Designing a minibinder against an ECF sigma factor from Chitinophaga

The target is an RNA polymerase sigma-70 factor of the ECF subfamily from Chitinophaga, possibly just one domain of it: MVESVTYLLNRIAYLRDEKAYQSIFLHFHPRLFRFCFSVLKDAEASEEIVSDILLKVWTMDHRLNFIEDIELYLFRAAKNACFTWISQQKRKATTALEDFDTADTNSSAENVYIRNETKREIEYAISTLPQQCQLVFRLAKEEGFSYKRIGAVLDISQNTIESHMRTALKRIRLQLQKYLEGRK

The starting design is a minibinder of 63 residues: MSEVDRLIRRLGKARFDDDVEAIAELLEAIKRGEVSEETADRALDAIWAFLESLADDDDEEEE

Structure prediction before any mutation:
């Protein structure tokens, strides 16, 4: 992204600059989609949520001035929308059907087309983490968020974040150890 | 190989995605037999050491 995020948001808010919006969209869409997909394991739902969130950037107009940190805002909105969607799905499942089979696996290692075996093993380890643990790890290592910002997105303490990171790294280590031993 | 030695030295000093790439490249080189047994052992030792350091990887706030 060539221009600052703040500059682009101002052009959207006050000039209705469609190219500025396109730049914002292209910058955040893949990141928000990846985040939502890690939670939902549902591409259609994830795209719907991300599209709705980014559409609000366009429709907020001058209200964008009230957002000090657009990145934090967008990821917090994504987290909230994902959890709302999950909650709605649980109610629909309970009300509509008596099927107690859990949604399979937030965790198909083969949901992503990854050619390299090592990268596939690491992604499998990450995708099989408990949900909050996976989110903490991805925000920290994929999005580069500080623990303070992760806490602001997820509403959890720094101690909880540290514990999740330790768990995630241990899971990755264990997965790779098994992979290396299995090549014998 | 200087490339393998560079990857070994880089582990833990770059972004996580770069470290994942380095591990993947080292393991592929070992799998294809592109390195001596001695170099393969050094690479595996470095990968294991890196993974153990991650167990204590608390991202403390930047100073």
């Amino acid at each position: 992204m060539v221009e600052s995020v703040t500059y682009l948001l101002n052009r959207i808010a006050y000039l209705r600059d469609e190219k500025a919006y396109q730049s914002i969209f292209l910058h955040f869409h893949p990141r928000l989609f990846r985040f939502c997909f890690s939670v939902l394991k549902d591409a259609e739902a994830s795209e719907e949520i991300v599209s709705d969130i980014l559409l609000k950037v366009w429709t907020m107009d001058h209200r964008l001035n009230f957002i000090e940190d657009i990145e934090l805002y967008l990821f917090r909105a994504a987290k909230n929308a994902c959890f709302t969607w999950i909650s709605q799905q649980k109610r629909k499942a309970t009300t509509a059907l008596e099927d107690f089979d859990t949604a399979d696996t937030n965790s198909s290692a083969e949901n992503v087309y990854i050619r390299n075996e090592t990268k596939r093993e690491i992604e499998y380890a990450i995708s099989t983490l408990p949900q909050q643990c996976q989110l903490v790890f991805r925000l920290a290592k994929e999005e580069g968020f500080s623990y303070k910002r992760i806490g602001a997105v997820l509403d959890i303490s720094q101690n909880t974040i540290e514990s999740h990171m330790r768990t995630a790294l241990k899971r990755i280590r264990l997965q790779l150890q098994k992979y290396l031993e299995g090549r014998k | 190989m200087s490339e393998v030695d560079r990857l070994i030295r880089r582990l833990g000093k770059a972004r996580f995605d770069d470290d994942v790439e380095a591990i993947a490249e080292l393991l592929e080189a070992i799998k294809r037999g592109e390195v001596s047994e001695e170099t393969a052992d050094r690479a595996l030792d470095a990968i294991w050491a890196f993974l153990e350091s991650l167990a204590d990887d608390d991202d403390e706030e930047e100073e």

The site is largely helical and mixes hydrophobic side chains with basic ones. From the binder's second helix, F16 rests against target F137 and K141, V20 against target I122, A24 against target T118 and K119, and L27 against target T118 and L180. Binder E21 forms a salt bridge with target K119. From the third helix, W48 meets target Q177 and L180, L51 meets target R173 and L176, and L54 meets target L169. In the acidic tail, binder D58 pairs with target R166.

All structures here are predicted, and every change in binding is a structure prediction model's rating of the interface, not a measurement. Each trial edits the working design, meaning the best design so far, and is compared with it.

Trial 1. The edits are I to L at position 8, in the first helix, and A to D at position 55, in the third. The variant underperforms in silico and is set aside. Beforehand, binder I8 has no steady contact with the target and A55 only grazes target R173. Afterwards, the model cannot place the binder with confidence. An aspartate near an arginine looks attractive on paper, but there is no reliable structure in which to check that pairing, and either edit could be responsible.

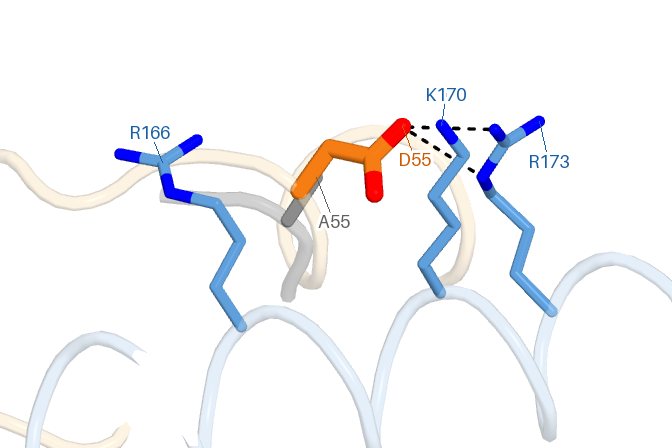
A to D at position 55 is shown near target R166, K170 and R173, with the old side chain in gray, the new one in orange and target residues in blue. The close-ups each come from a single predicted structure, whose polar contacts are dashed; the discussion ignores those that don't recur across predictions.

Trial 2. Changing E to Y at position 61, in the tail, leaves the score about level. Neither side chain holds a steady contact with the target, so the aromatic ring finds no partner. The salt bridge from binder D58 to target R166 disappears at no evident cost, which suggests that it contributes little. The working design keeps E61.

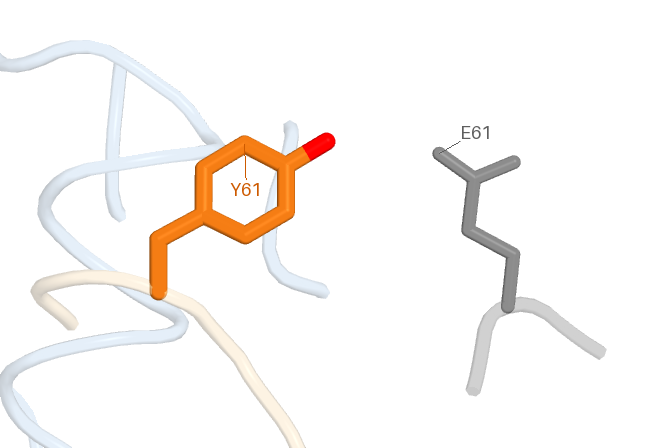
E to Y at position 61 is shown with the old binder laid onto the new pose and no target residue close enough to draw.

Trial 3. The edit is D to F at position 17, in the second helix, and the result is superior by the score. The aspartate only brushes target K141, whereas the phenylalanine packs against target I126, F137, K141 and E142. A ring can cover both hydrophobic side chains and the carbon stems of charged ones, which plausibly explains the gain. Removing a negative charge near target E142 may also help. Although binder L51 loses its contact with target R173 and D58 its salt bridge with target R166, F17 joins the working design.

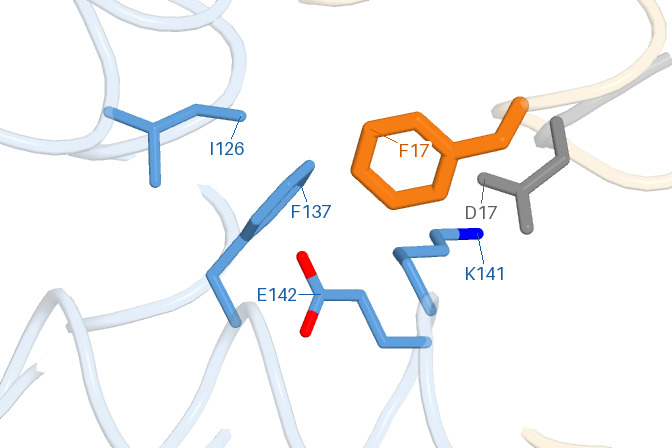
D to F at position 17 is shown with target I126, F137, K141 and E142.

Trial 4. With L to V at position 27, in the second helix, the design performs much as before in silico. The leucine lies against target T118, L180 and R183, while the shorter valine only just reaches T118 and L180. Binder W48 also loses target L180, but binder K31 gains a salt bridge with target E117. These changes may roughly cancel, and L27 stays in the working design.

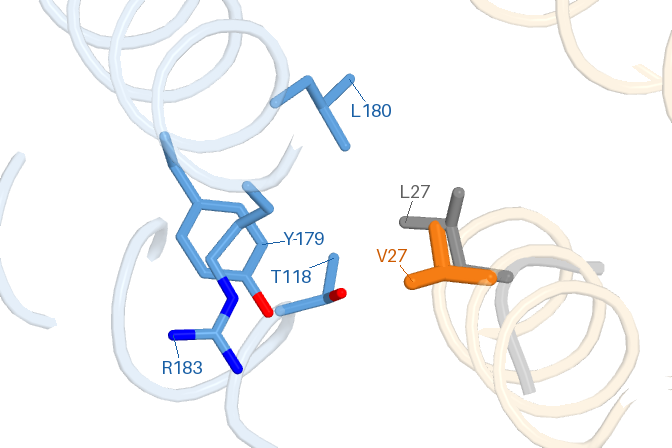
L to V at position 27 is shown with target T118, Y179, L180 and R183.

Trial 5. A to N at position 24, in the second helix, is inferior by the score and is not kept. The alanine sits against target T118 and K119. The asparagine packs against target N116 and T118, and makes hydrogen bonds to T118 and the backbone of E117. Around it, binder V20 gains contacts with target T118 and K119, but E21 loses its salt bridge, L27 leaves target T118, and E28 comes close to the similarly charged target E117. New hydrogen bonds must repay the cost of stripping water from polar groups, and here they apparently fail to offset that cost and the disturbance nearby.

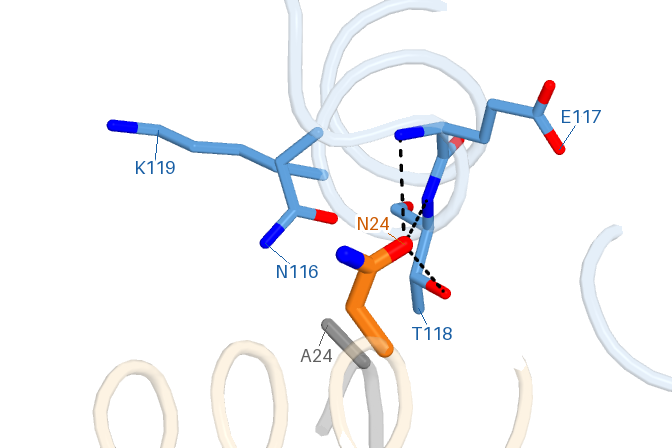
A to N at position 24 is shown with target N116, E117, T118 and K119.

Trial 6. The edit L to I at position 54, in the third helix, makes little difference to the score. Leucine touches target L169 and R173, while isoleucine, which branches closer to the backbone, retains only R173. The exact shape of this hydrophobic side chain seems to matter little. The working design is unchanged.

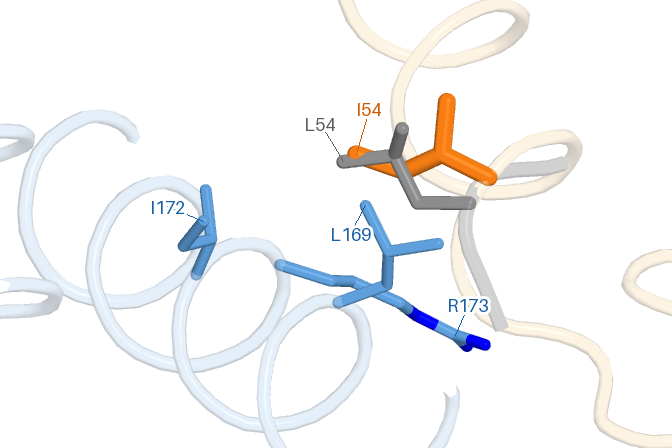
L to I at position 54 is shown with target L169, I172 and R173.

Trial 7. D to Y at position 57, at the start of the tail, gives a near tie in silico. The aspartate has no steady partner, and the tyrosine reaches target L169. Ring against leucine is reasonable chemistry, but a contact made from a probably flexible tail may be worth little. The edit is not carried forward.

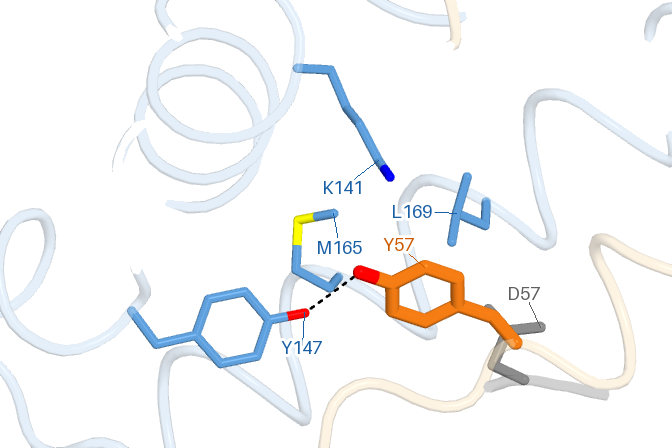
D to Y at position 57 is shown with target K141, Y147, M165 and L169.

Trial 8. Two edits enter the second helix, A to K at position 24 and L to E at position 27. Together they underperform in silico. The original residues both pack against target T118, with A24 also on target K119 and L27 on target L180 and R183. The variant adopts a different pose, in which binder E27 lies against target K170 and forms a salt bridge with target R173, while binder K24 sits against that same positive arginine. Charging a nonpolar face probably makes it less suited to its original site, though the two effects cannot be separated. Both edits are dropped.

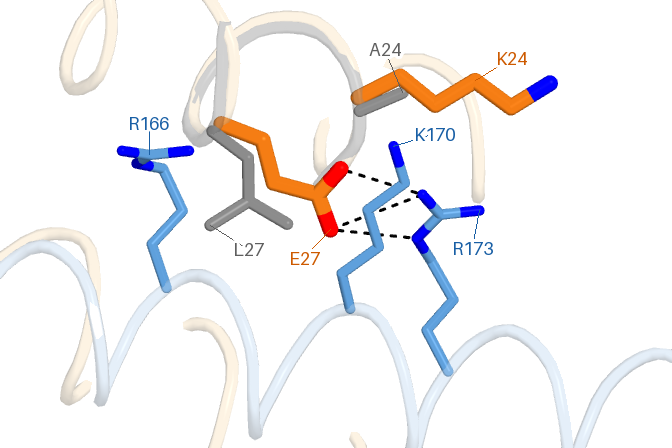
L to E at position 27 and A to K at position 24 are shown near target R166, K170 and R173, with the old binder laid onto the new pose.

Trial 9. The edits are F to W at position 16 and K to R at position 31, both in the second helix. This variant outperforms the working design in silico and replaces it. The tryptophan keeps the phenylalanine's contacts with target F137 and K141 but not I172. Binder K31 only grazes target R183, and R31 puts its positive charge close to that residue. Meanwhile, binder F17 gives up target I126, F137 and K141 and gains R34, and binder E52 forms a salt bridge with target R173. The broader ring or the new bridge could help, but the contacts offer no clear explanation, and neither edit can be credited alone.

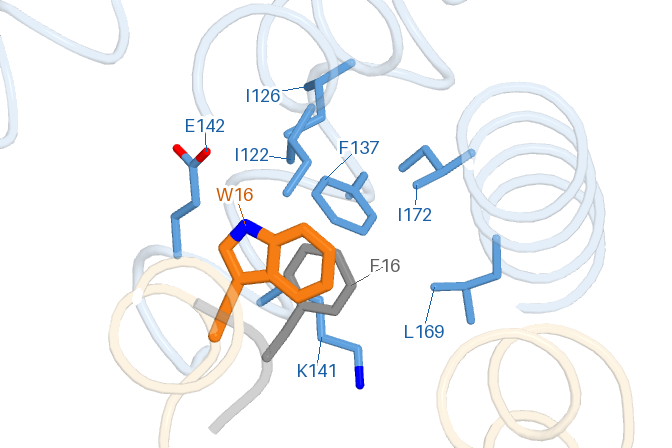
F to W at position 16 is shown with surrounding target residues, including F137, K141, E142 and I172.

Trial 10. F to L at position 17 is combined with E to Y at position 52, in the third helix. The pair is far inferior by the score and is discarded. Binder F17 packs against target R34 and E142, which leucine hardly reaches. Binder E52 has a salt bridge with target R173 and a hydrogen bond to target Q177, and tyrosine only skims both. The pose also shifts. Losing a ring at one spot and a complementary charge at another could account for the drop, in unknown proportions.

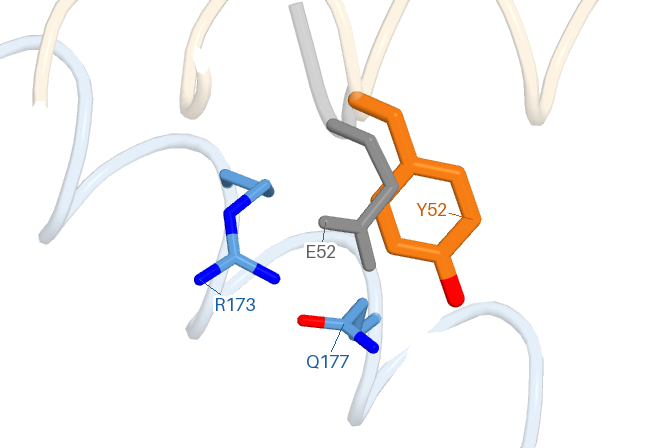
E to Y at position 52 is shown with target R173 and Q177.

Trial 11. With A to Q at position 24, the design underperforms in silico by a wide margin. Alanine fits against target T118 and K119, but with glutamine no dependable pose emerges. Taken with the asparagine result, this suggests that the spot accommodates a longer, polar side chain poorly. The working design retains A24.

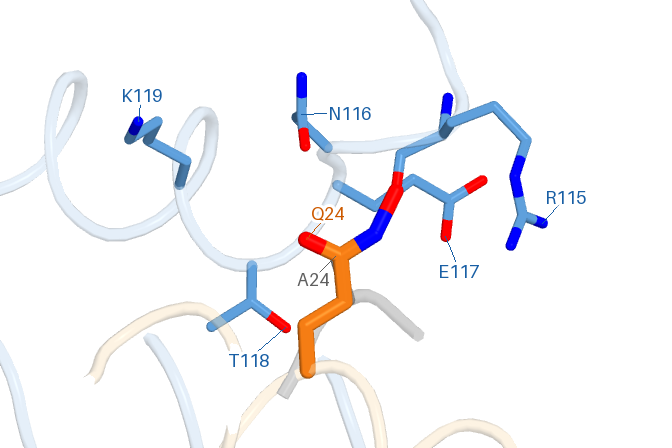
A to Q at position 24 is shown with target R115, N116, E117, T118 and K119.

Trial 12. The edits are E to P at position 21, in the second helix, and E to R at position 52. The outcome is greatly inferior by the score, so neither is kept. The glutamates form salt bridges with target K119 and R173, respectively, and without them the binder's placement is uncertain. Proline removes a charge and tends to disrupt a helix, while an arginine at 52 would be expected to repel target R173. Either could be enough.

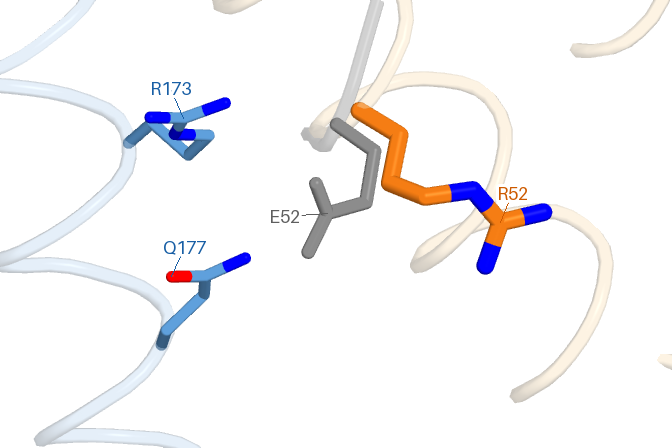
E to R at position 52 is shown near target R173 and Q177, with the variant laid onto the earlier design's pose.

Trial 13. E to K at position 63, the binder's C-terminal residue, hardly moves the score. Neither residue contacts the target steadily, so the reversed charge has little to act on. Binder R31 no longer sits close to the positive charge of target R183, with no evident benefit. The working design stays as it is.

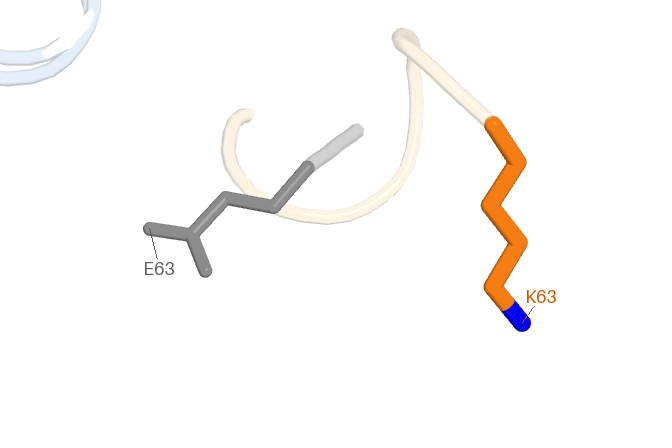
E to K at position 63 is shown with the old binder laid onto the new pose and no target residue within drawing range.

Trial 14. D to H at position 56, at the end of the third helix, is roughly neutral in silico and is not adopted. Neither side chain has a steady target partner. The salt bridge between binder D58 and target R166 returns, and gaining it seems to matter as little as losing it does in trial 2.

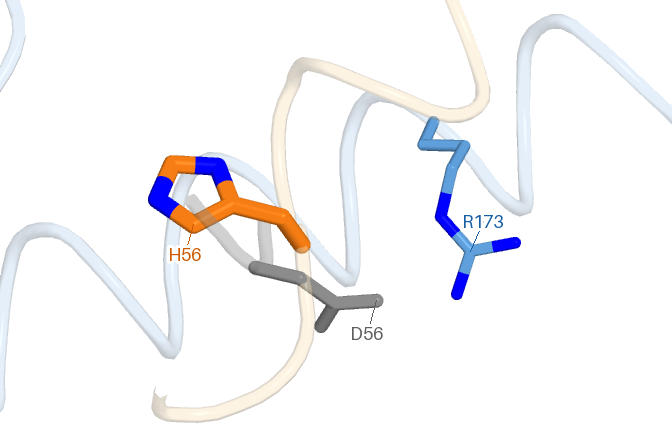
D to H at position 56 is shown with target R173.

Trial 15. After L to F at position 54, the score is about the same. Leucine rests on target L169 and R173, whereas phenylalanine packs against target A140, Y147 and M165 in a different pose. Those residues offer a ring suitable nonpolar company, but the alternative arrangement brings no predicted advantage. L54 remains.

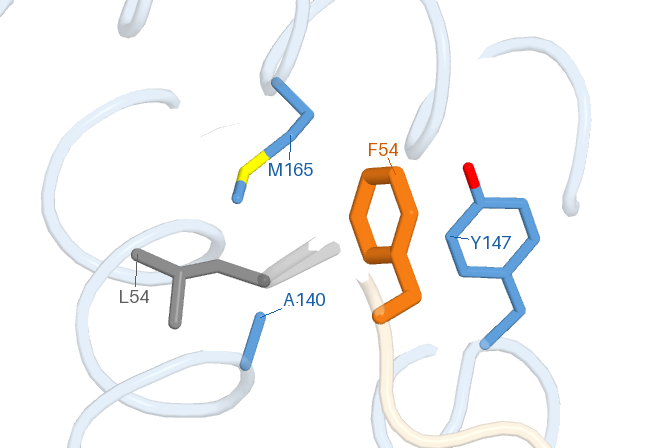
L to F at position 54 is shown with target A140, Y147 and M165, with the old binder laid onto the new pose.

Trial 16. A to S at position 24 proves inferior by the score and is left out. Serine preserves alanine's packing against target T118 and K119 and adds a hydrogen bond to target N116, while the pose shifts. Because serine is only slightly larger, bulk alone is unlikely to explain the results here. Every replacement tried at 24 is more polar than alanine and less favorable to a helix, and either property may contribute.

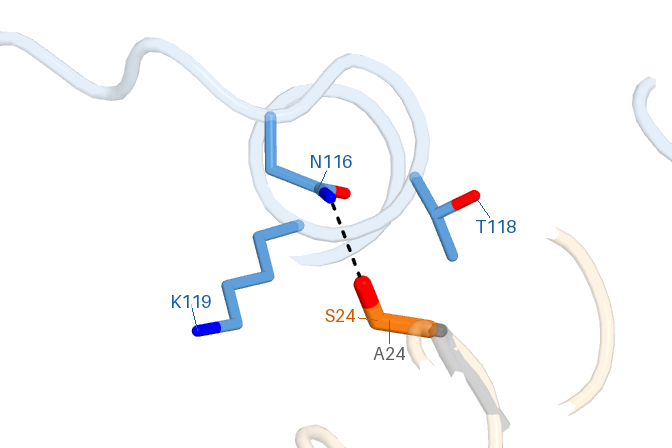
A to S at position 24 is shown with target N116, T118 and K119.

Trial 17. The edit is L to V at position 27, now in a design carrying W16 and R31. It outperforms the working design in silico and is kept. Leucine packs against target T118 and L180, with a backbone hydrogen bond to target R183. In a shifted pose, valine packs against target T118, Y179 and L180. Binder W16 gains target I172, and binder E28 hydrogen bonds to the backbone of target T118, though it also nears the negative charge of target E117. Binder F17, V20 and L51 lose target R34, I122 and L176, respectively. The smaller side chain may let the helix settle into a better position. Since the same edit is neutral in trial 4, its value appears to depend on the edits made in between.

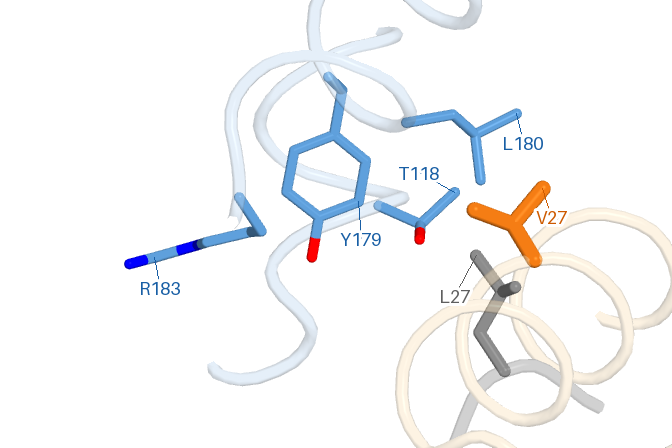
L to V at position 27 is shown with target T118, Y179, L180 and R183.

The best design overall comes from trial 17. It carries F to W at position 16, D to F at position 17, L to V at position 27 and K to R at position 31. It is far superior to the start by the score, and its interface is predicted with confidence. Its sequence is: MSEVDRLIRRLGKARWFDDVEAIAELVEAIRRGEVSEETADRALDAIWAFLESLADDDDEEEE

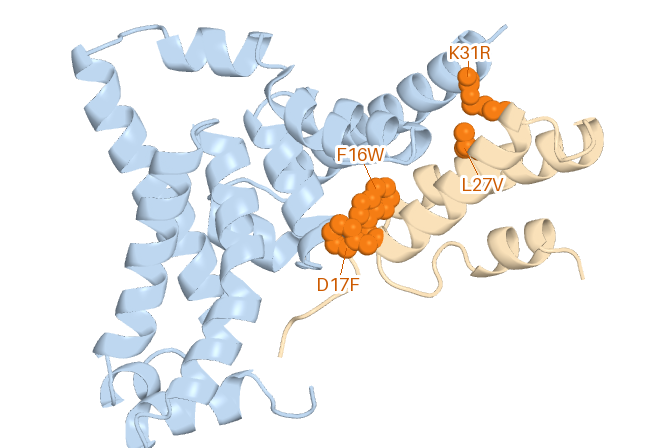
The whole final complex is shown with the target in pale blue, the binder in pale orange and the side chains that differ from the start as orange spheres.

For this target, the predictions favor two helices that present nonpolar side chains, supported by a few well-placed acids. On the second helix, they favor aromatic rings at binder positions 16 and 17, with W16 against target F137, K141 and I172, and F17 against target E142. Position 24 does best as alanine against target T118 and K119. Position 27 suits a compact hydrophobic residue against target T118, Y179 and L180, with valine preferred once W16 and R31 are present. Nearby, binder E28 and R31 hydrogen bond to target Y179, and binder I30 covers target L180, although none of these three is tested alone.

On the third helix, binder L44, W48, L51, L54 and A55 provide the packing along the target stretch from R166 to L180, and position 54 tolerates other hydrophobic side chains. Glutamates at binder positions 21 and 52 complement target K119 and R173 and look worth keeping, though the evidence comes from paired edits.

The predictions argue against polar or larger side chains at binder position 24, even ones that add hydrogen bonds. They also disfavor charging positions 24 and 27 together, replacing both salt-bridging glutamates, and giving up F17 and E52 at once. The edits tried from position 56 onward bring no predicted gain, so the two contacting helices are the more promising place to work.